# A minibinder against MoaE

Our target is MoaE, a molybdenum cofactor biosynthesis protein from Chloroflexota. Every structure and every effect on binding here is computed, not measured.

Target sequence: MVEVTQDPITPDLIIDRVRGESSNGATVSFIGSLRGYSADGRRLRFAECEENQQAAEKLLREVGDEVRARWSLEDVAICHRVGRIEVGDVIMVVAIAAPHRQEAFEACQYAVDRAKENILIREVL

We start from this 65-residue minibinder: SLSEEEKLRAMKEELLRNVGEKLFNRMFAKWAEENGLAGQFTEETQRAWLRDMIEEYKHVHWTAL

This is the structural model for those sequences.
């Protein structure tokens, strides 16, 4: 499942989409939130993700396809926020369910890293 | 005080560190299109973009989560 939305993300709903499936014994998730300060220490007012929703969905679907192929996993969820994002809001959730924990950790790390290569965040100071 | 060349290099390195090459190239391409320079991906065009980015960086930072 891949979803790109302008609405606030509820991580539990995303995680539950993969956790309730089949014979999988492990679920790993990443929850990325907007920090209140930029890397240089200045306070953020808010952030904007101006990615086109359909284009971002296509890029993230490619990430999901890579995970499914590399680890032979089916239970992958990636949800990413677009538009205006307030400090403390959830920006992205990645959730991976697998038979065992090692595949889940590895696939989740890969998905997060690959997603970050495709989605630009503009921090307004 | 840094020379213009040093400032442009520092801005390029900062952007590449924060967003990576793929997004860096996409940002440049979008800027070029918006400025009527689509398809003109020369060193001089990129220097012009980086000058604009230096001014923008005072108020906006770019990153990938």
């Amino acid at each position: 499942m891949v979803e790109v939305t302008q609405d606030p993300i509820t991580p539990d709903l995303i995680i539950d989409r993969v956790r309730g499936e089949s014979s999988n014994g492990a679920t790993v998730s990443f929850i990325g939130s907007l920090r209140g300060y930029s890397a240089d220490g200045r306070r953020l007012r808010f952030a904007e993700c101006e990615e086109n929703q359909q284009a971002a969905e296509k890029l993230l679907r490619e990430v999901g396809d890579e995970v499914r192929a590399r680890w032979s996993l089916e239970d992958v969820a990636i949800c990413h926020r677009v538009g205006r994002i307030e400090v403390g809001d959830v920006i992205m959730v990645v959730a991976i369910a697998a038979p065992h924990r090692q595949e889940a950790f590895e696939a989740c790390q890969y998905a997060v890293d690959r997603a970050k290569e495709n989605i630009l965040i503009r921090e307004v100071l | 005080s840094l020379s213009e060349e040093e400032k442009l290099r520092a801005m390029k390195e900062e952007l590449l560190r924060n967003v990576g090459e793929k997004l860096f190239n996409r940002m440049f391409a979008k800027w070029a299109e918006e400025n009527g320079l689509a398809g003109q991906f020369t060193e001089e065009t990129q220097r012009a973009w980086l000058r604009d980015m230096i001014e923008e960086y005072k108020h906006v930072h770019w990153t990938a989560l």

The binder's last strand pairs with the target strand running through Ile121 and Glu123. Alongside it, the binder's Val19, Leu23, Met27 and Trp62 gather around the target's Leu120, while its second helix reaches the target's Asn118 and Glu51.

## The C-terminus and the flanking helices

The first trial is L65T, at the binder's last residue, where leucine rests against the target's Gly32, Ile91 and Met92. Under this mutation, predicted affinity moves sharply upward, and we carry it forward.

Threonine settles among the target's His80, Ala115, Lys116, Ile119 and Ile121. It hydrogen-bonds to His80, and its backbone bonds to Lys116 and Ile119. A small side chain that can both pack and hydrogen-bond probably lets the chain end anchor here.

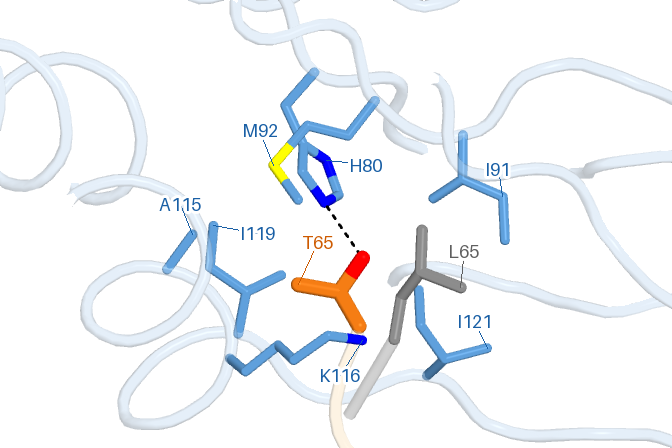
L65T near the target's His80, Lys116 and Ile119, with the old side chain gray, the new one orange and target residues blue. Each close-up shows one of several predicted models, with close polar atoms joined by dashes; only those that persist from model to model count as bonds in the text.

Next comes K22H/Y57S/K58E. The binder's Lys22 bonds to the target's Asn118 but sits near its positive Arg114; Tyr57 and Lys58 bond through their backbones to the target's Arg42. This mutant looks like an improvement in the prediction and becomes the best design so far.

His22 and Ser57 keep their predecessors' bonds, while Glu58 only grazes the target. Shedding positive charge near the target's arginines may help, though we cannot credit any single mutation.

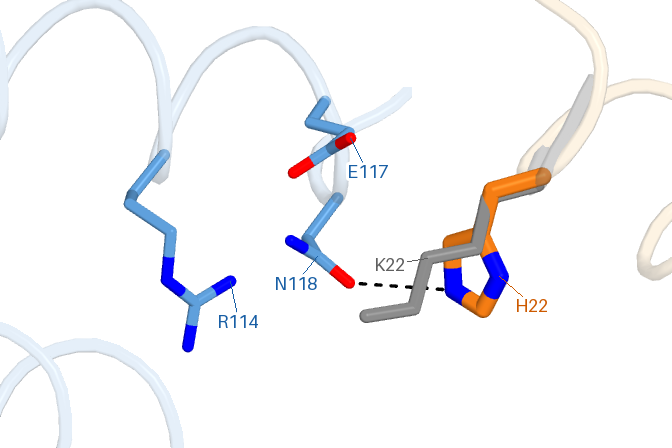
K22H beside the target's Arg114, Glu117 and Asn118.

## The paired strand and its surroundings

Now the binder is altered by W62Y/T63R. Its Trp62 lies on the target's Leu120 and Arg122, and its Thr63 on Ile121 and Glu123. The modelled grip stays about as it was, so neither mutation is adopted.

Tyrosine covers the same residues as tryptophan. Arg63 forms a salt bridge with the target's Glu123 but approaches its Arg35 and Lys116, so attraction and repulsion may cancel.

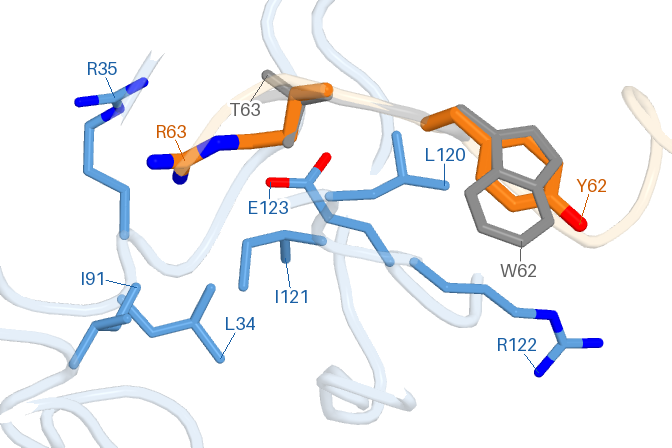
W62Y/T63R with the target's Arg35, Leu120, Arg122 and Glu123.

N18D changes a first-helix residue with no lasting target contact. Predicted affinity hardly moves, and we keep asparagine. The aspartate just brushes the target's Ala39, so this position probably lies too far out to matter much.

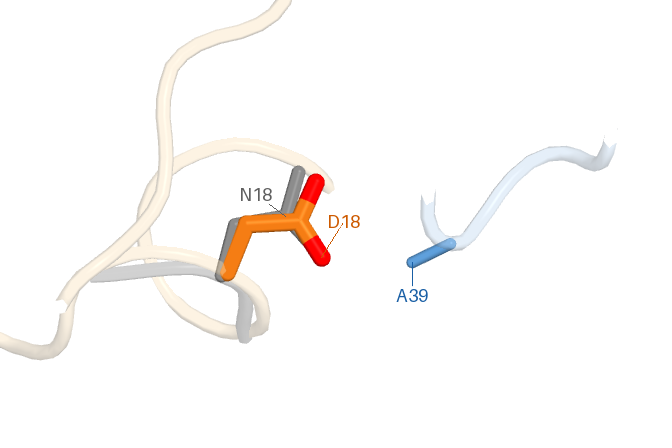
N18D near the target's Ala39.

Consider L23S/S57Y. The binder's Leu23 nestles against the target's Glu117, Asn118 and Leu120, and its Ser57 makes a backbone bond to Arg42. Honestly, the computed result looks like a big step backward.

Ser23 bonds to the backbone of the target's Glu117 but now packs only against Leu120. The restored Tyr57 adds a bond to the target's Asp40. Lost hydrophobic packing at 23 is a plausible cause, although the mutations are not separated.

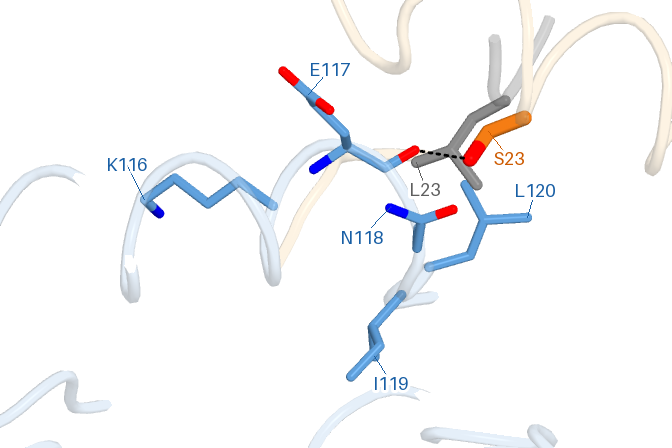
L23S with the target's Glu117, Asn118 and Leu120.

The binder is next altered by E14R/E58Q. Its Glu14 sits near the target's like-charged Asp40, and its Glu58 skims Arg42 and Leu125. The predicted grip loosens.

Arg14 does form a salt bridge with the target's Asp40, but also nears its Arg42, while Gln58 remains marginal. This loop carries both charges, so a reversal may simply exchange one repulsion for another.

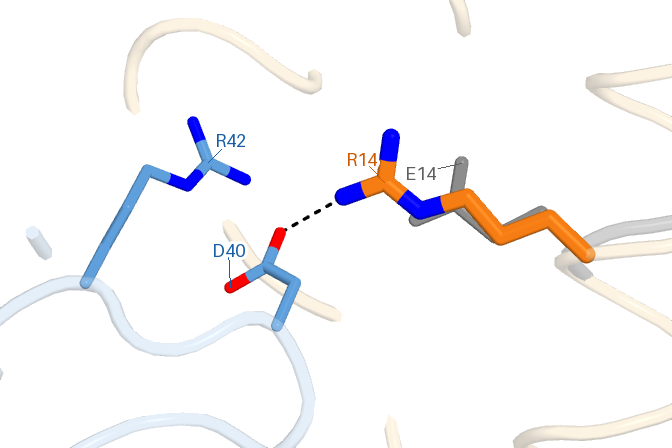
E14R beside the target's Asp40 and Arg42.

Now take R26N/H61K/W62Y. The binder's Arg26 makes a salt bridge to the target's Glu51 and bonds to the Asn118 backbone. His61 by now lies against the target's Ser38 and Leu125 and bonds to Glu123, while Trp62 covers Leu120 and Arg122. Computed affinity falls steeply.

Asn26 loses hold of the target. Lys61 keeps the backbone pairing but trades histidine's side-chain contacts for a place between the target's Asp40 and Arg42. Tyr62 packs as before, so suspicion falls on the other two.

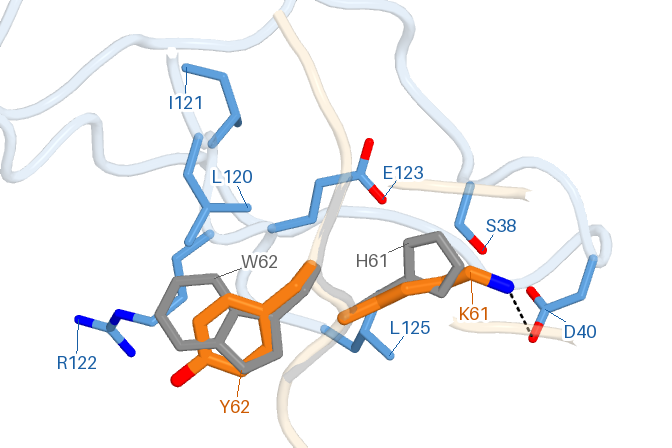
H61K/W62Y with the target's Ser38, Asp40, Arg122 and Glu123.

In A32L/T63R, the binder's Ala32 has no regular target contact, and its Thr63 lies on the target's Ile121 and Glu123. The mutant looks like a predicted improvement, and both mutations join the best design so far.

Arg63 again bridges to the target's Glu123, while Leu32 stays off the interface. Arginine brought no net gain alongside W62Y, so either that tyrosine masked a benefit or leucine helps indirectly, perhaps by steadying the second helix.

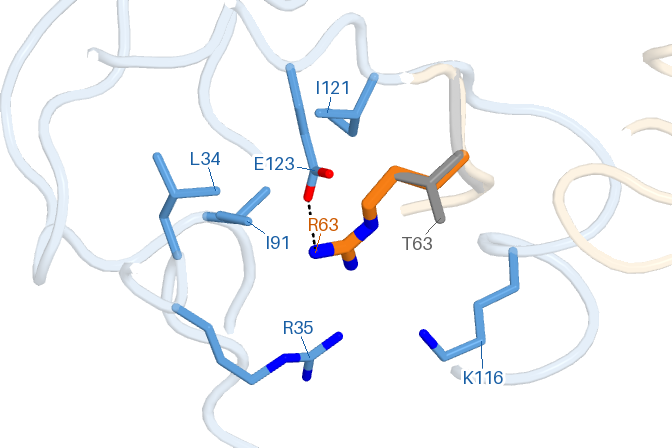
T63R among the target's Arg35, Lys116, Ile121 and Glu123.

E58L/R63D alters the binder's peripheral Glu58 and the Arg63 that pairs with the target's Glu123. The modelled grip is greatly weakened, and we get no reliable placement of the binder. Aspartate would face a like charge in that glutamate, a reasonable suspect, but leucine may contribute too.

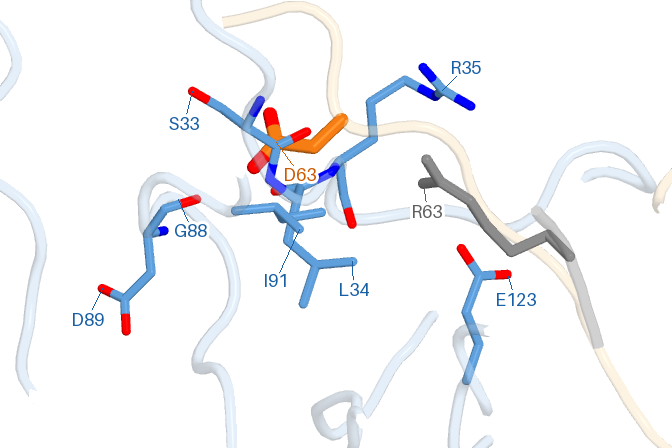
R63D, laid onto the earlier design's pose, near the target's Arg35 and Glu123.

## The helical face and the strand's edges

E14Y on its own replaces the binder's glutamate near the target's Asp40. Predicted affinity moves downward. Tyrosine finds no stable partner on the target, and since an apparent repulsion has gone, the contacts do not explain the loss.

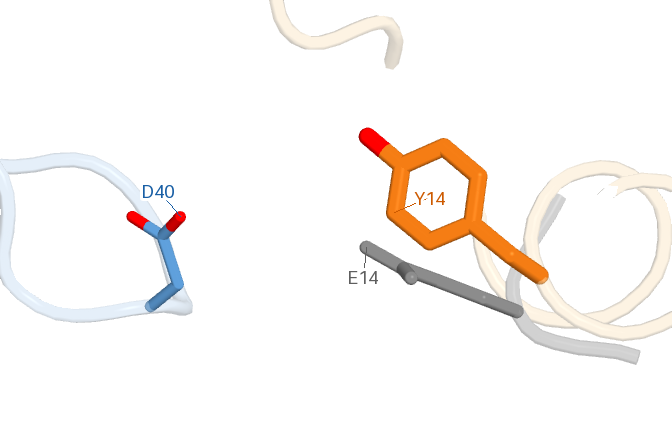
E14Y near the target's Asp40.

Then we have R26S/H61M/T65V. The binder's Arg26 holds the target's Glu51 and Asn118, His61 bonds to Glu123, and Thr65 bonds to His80. In the prediction, this looks like a major setback.

Ser26 falls out of contact. Met61 retains the strand pairing and Val65 fits much as threonine did, but neither keeps its side-chain hydrogen bond. Preserving shape is apparently not enough, though we cannot apportion the loss.

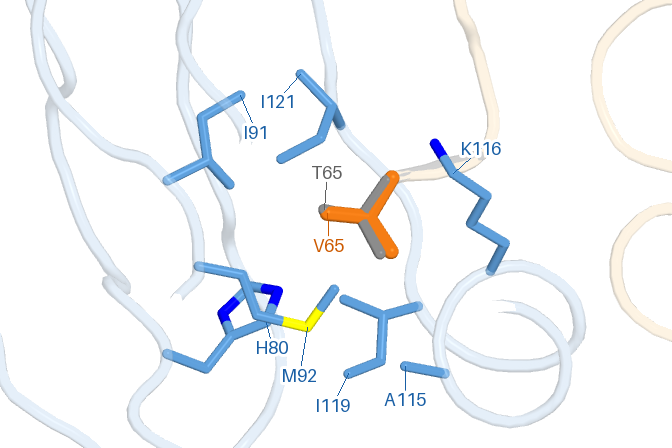
T65V with the target's His80, Lys116, Ile119 and Ile121.

The binder is altered by E14M/M27Q/R63K. Its Glu14 neighbours the target's Asp40, Met27 rests on Leu120, and Arg63 bridges to Glu123. Its computed grip becomes far looser, and the docking is too uncertain to read contacts. Glutamine would bring a polar group into the greasy cluster around the target's Leu120, which is one possible cause among several.

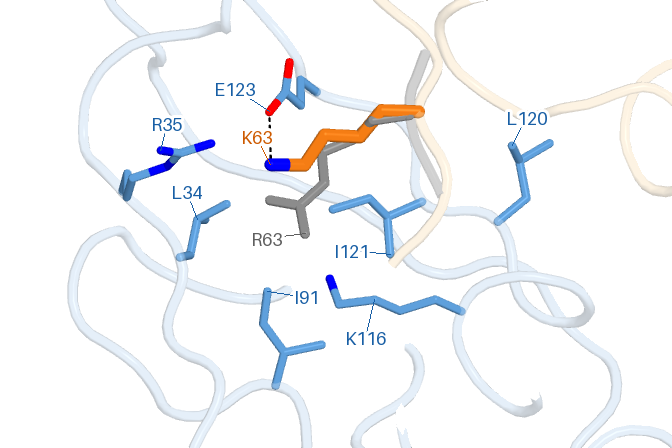
R63K with the target's Arg35, Ile121 and Glu123.

## Around the target's Asn118 and Leu120

L23M changes only the binder's leucine against the target's Glu117, Asn118 and Leu120. Under this mutation, expected affinity drops a long way.

Methionine touches the target's Ile119 in place of Glu117, and the binder's His22 stops packing on Asn118. Both side chains are hydrophobic, so leucine's branched shape seems to be what counts.

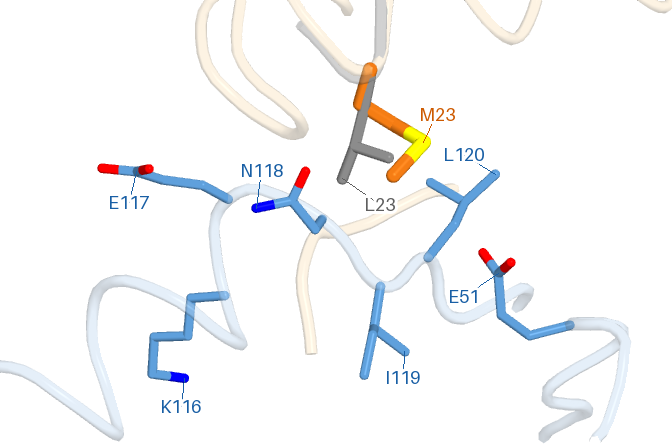
L23M with the target's Glu117, Asn118, Ile119 and Leu120.

H22Y/R26W/H61Y puts large aromatics where the binder's His22 and Arg26 engage the target's Asn118 and Glu51, and where His61 engages Glu123. Honestly, the modelled mutant looks much poorer, and no trustworthy pose emerges. Added bulk and disrupted polar bonds could both be responsible.

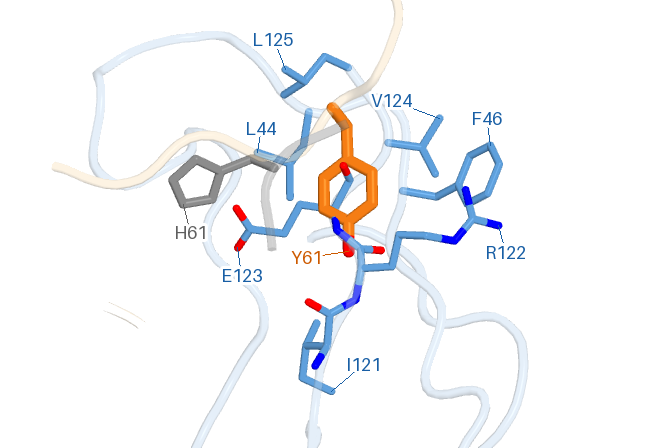
H61Y, laid onto the earlier design's pose, near the target's Glu123, Val124 and Leu125.

With L23M/H61I/W62K, we alter the binder's Leu23 and Trp62, both on the target's Leu120, and its His61, beside Glu123 and Leu125. The predicted grip loosens drastically, leaving the binder's position uncertain. L23M was already costly alone, so this tells us little about the strand mutations.

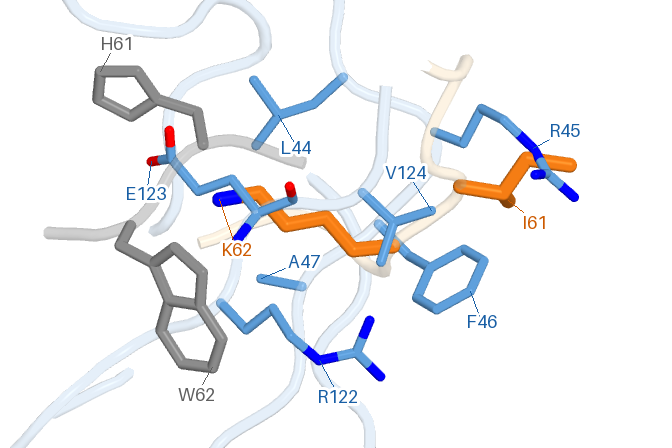
H61I/W62K, laid onto the earlier design's pose, near the target's Arg122, Glu123 and Val124.

Next is M27F/E58L/A64F. The binder's Met27 touches the target's Leu120, Glu58 lies at the fringe, and Ala64 tucks against Lys116. Computed affinity moves far downward, without a dependable complex. The phenylalanines may crowd the interface, but E58L also appeared in an earlier large loss and cannot be excluded.

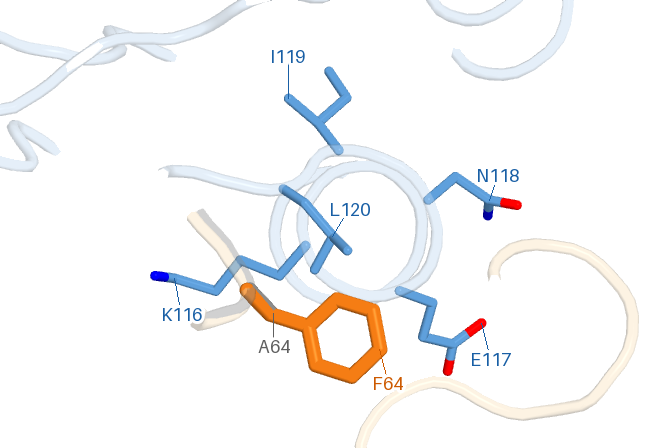
A64F beside the target's Lys116, Glu117 and Asn118.

L23F/R26K enlarges the binder's leucine on the target's Glu117, Asn118 and Leu120, and swaps the arginine holding Glu51 for lysine. The prediction looks like a long step backward.

Phe23 contacts the target much as methionine did, and the binder's His22 lets go of Asn118 entirely. Lys26 keeps the charge but makes no lasting contact, suggesting that arginine's reach and branched hydrogen-bonding tip matter.

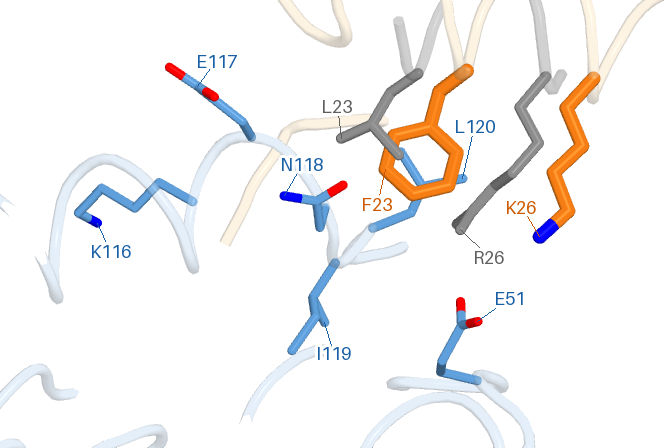
L23F/R26K with the target's Glu51, Asn118 and Leu120.

L23A shrinks that same binder leucine, set against the target's Glu117, Asn118 and Leu120. The predicted grip is loosened, though less than with methionine.

Alanine reaches only Leu120, and the binder's His22 again stops packing on Asn118. Leaving a gap here appears less costly than filling it with an ill-fitting shape.

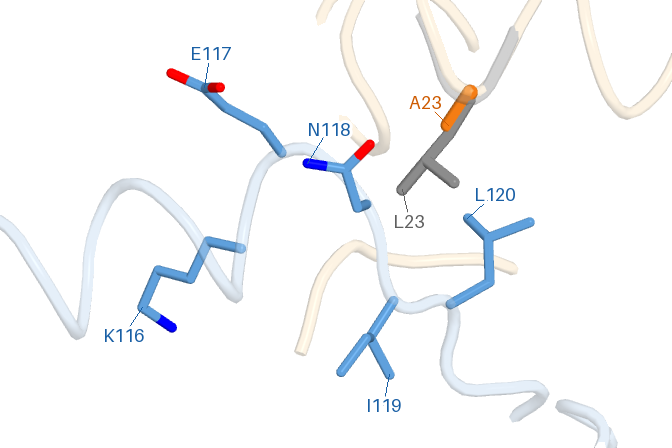
L23A with the target's Glu117, Asn118 and Leu120.

## What this target wants

The best design overall carries K22H/A32L/Y57S/K58E/T63R/L65T. Its interface is modelled with confidence, and it is predicted to bind far better than the start.

Final sequence: SLSEEEKLRAMKEELLRNVGEHLFNRMFAKWLEENGLAGQFTEETQRAWLRDMIEESEHVHWRAT

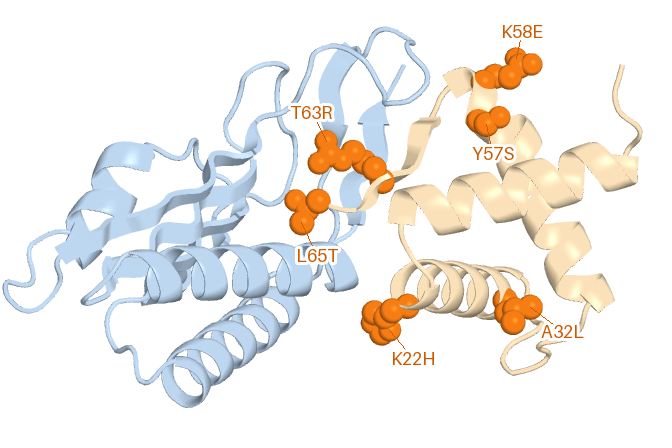
The final complex, with the target pale blue, the binder pale orange and side chains that differ from the start as orange spheres.

The predictions favor a binder that pairs its backbone with the target's Ile119 to Leu125 stretch and ends in a small, hydrogen-bonding residue beside the target's His80. Threonine at binder position 65 is the clearest single gain. They also favor a hydrophobic cluster on the target's Leu120, with leucine specifically at 23, supported by Val19, Met27 and an aromatic at 62.

Around that core, the favored binder has His22 on the target's Asn118, Arg26 reaching Glu51, and His61 and Arg63 meeting Glu123. The evidence for these comes from combined mutations, so it is less direct.

The predictions argue against reshaping the binder's Leu23 or replacing its Glu14 merely to remove a repulsion. More tentatively, they discourage losing Arg26, placing an acid at 63, or crowding the interface with large aromatics.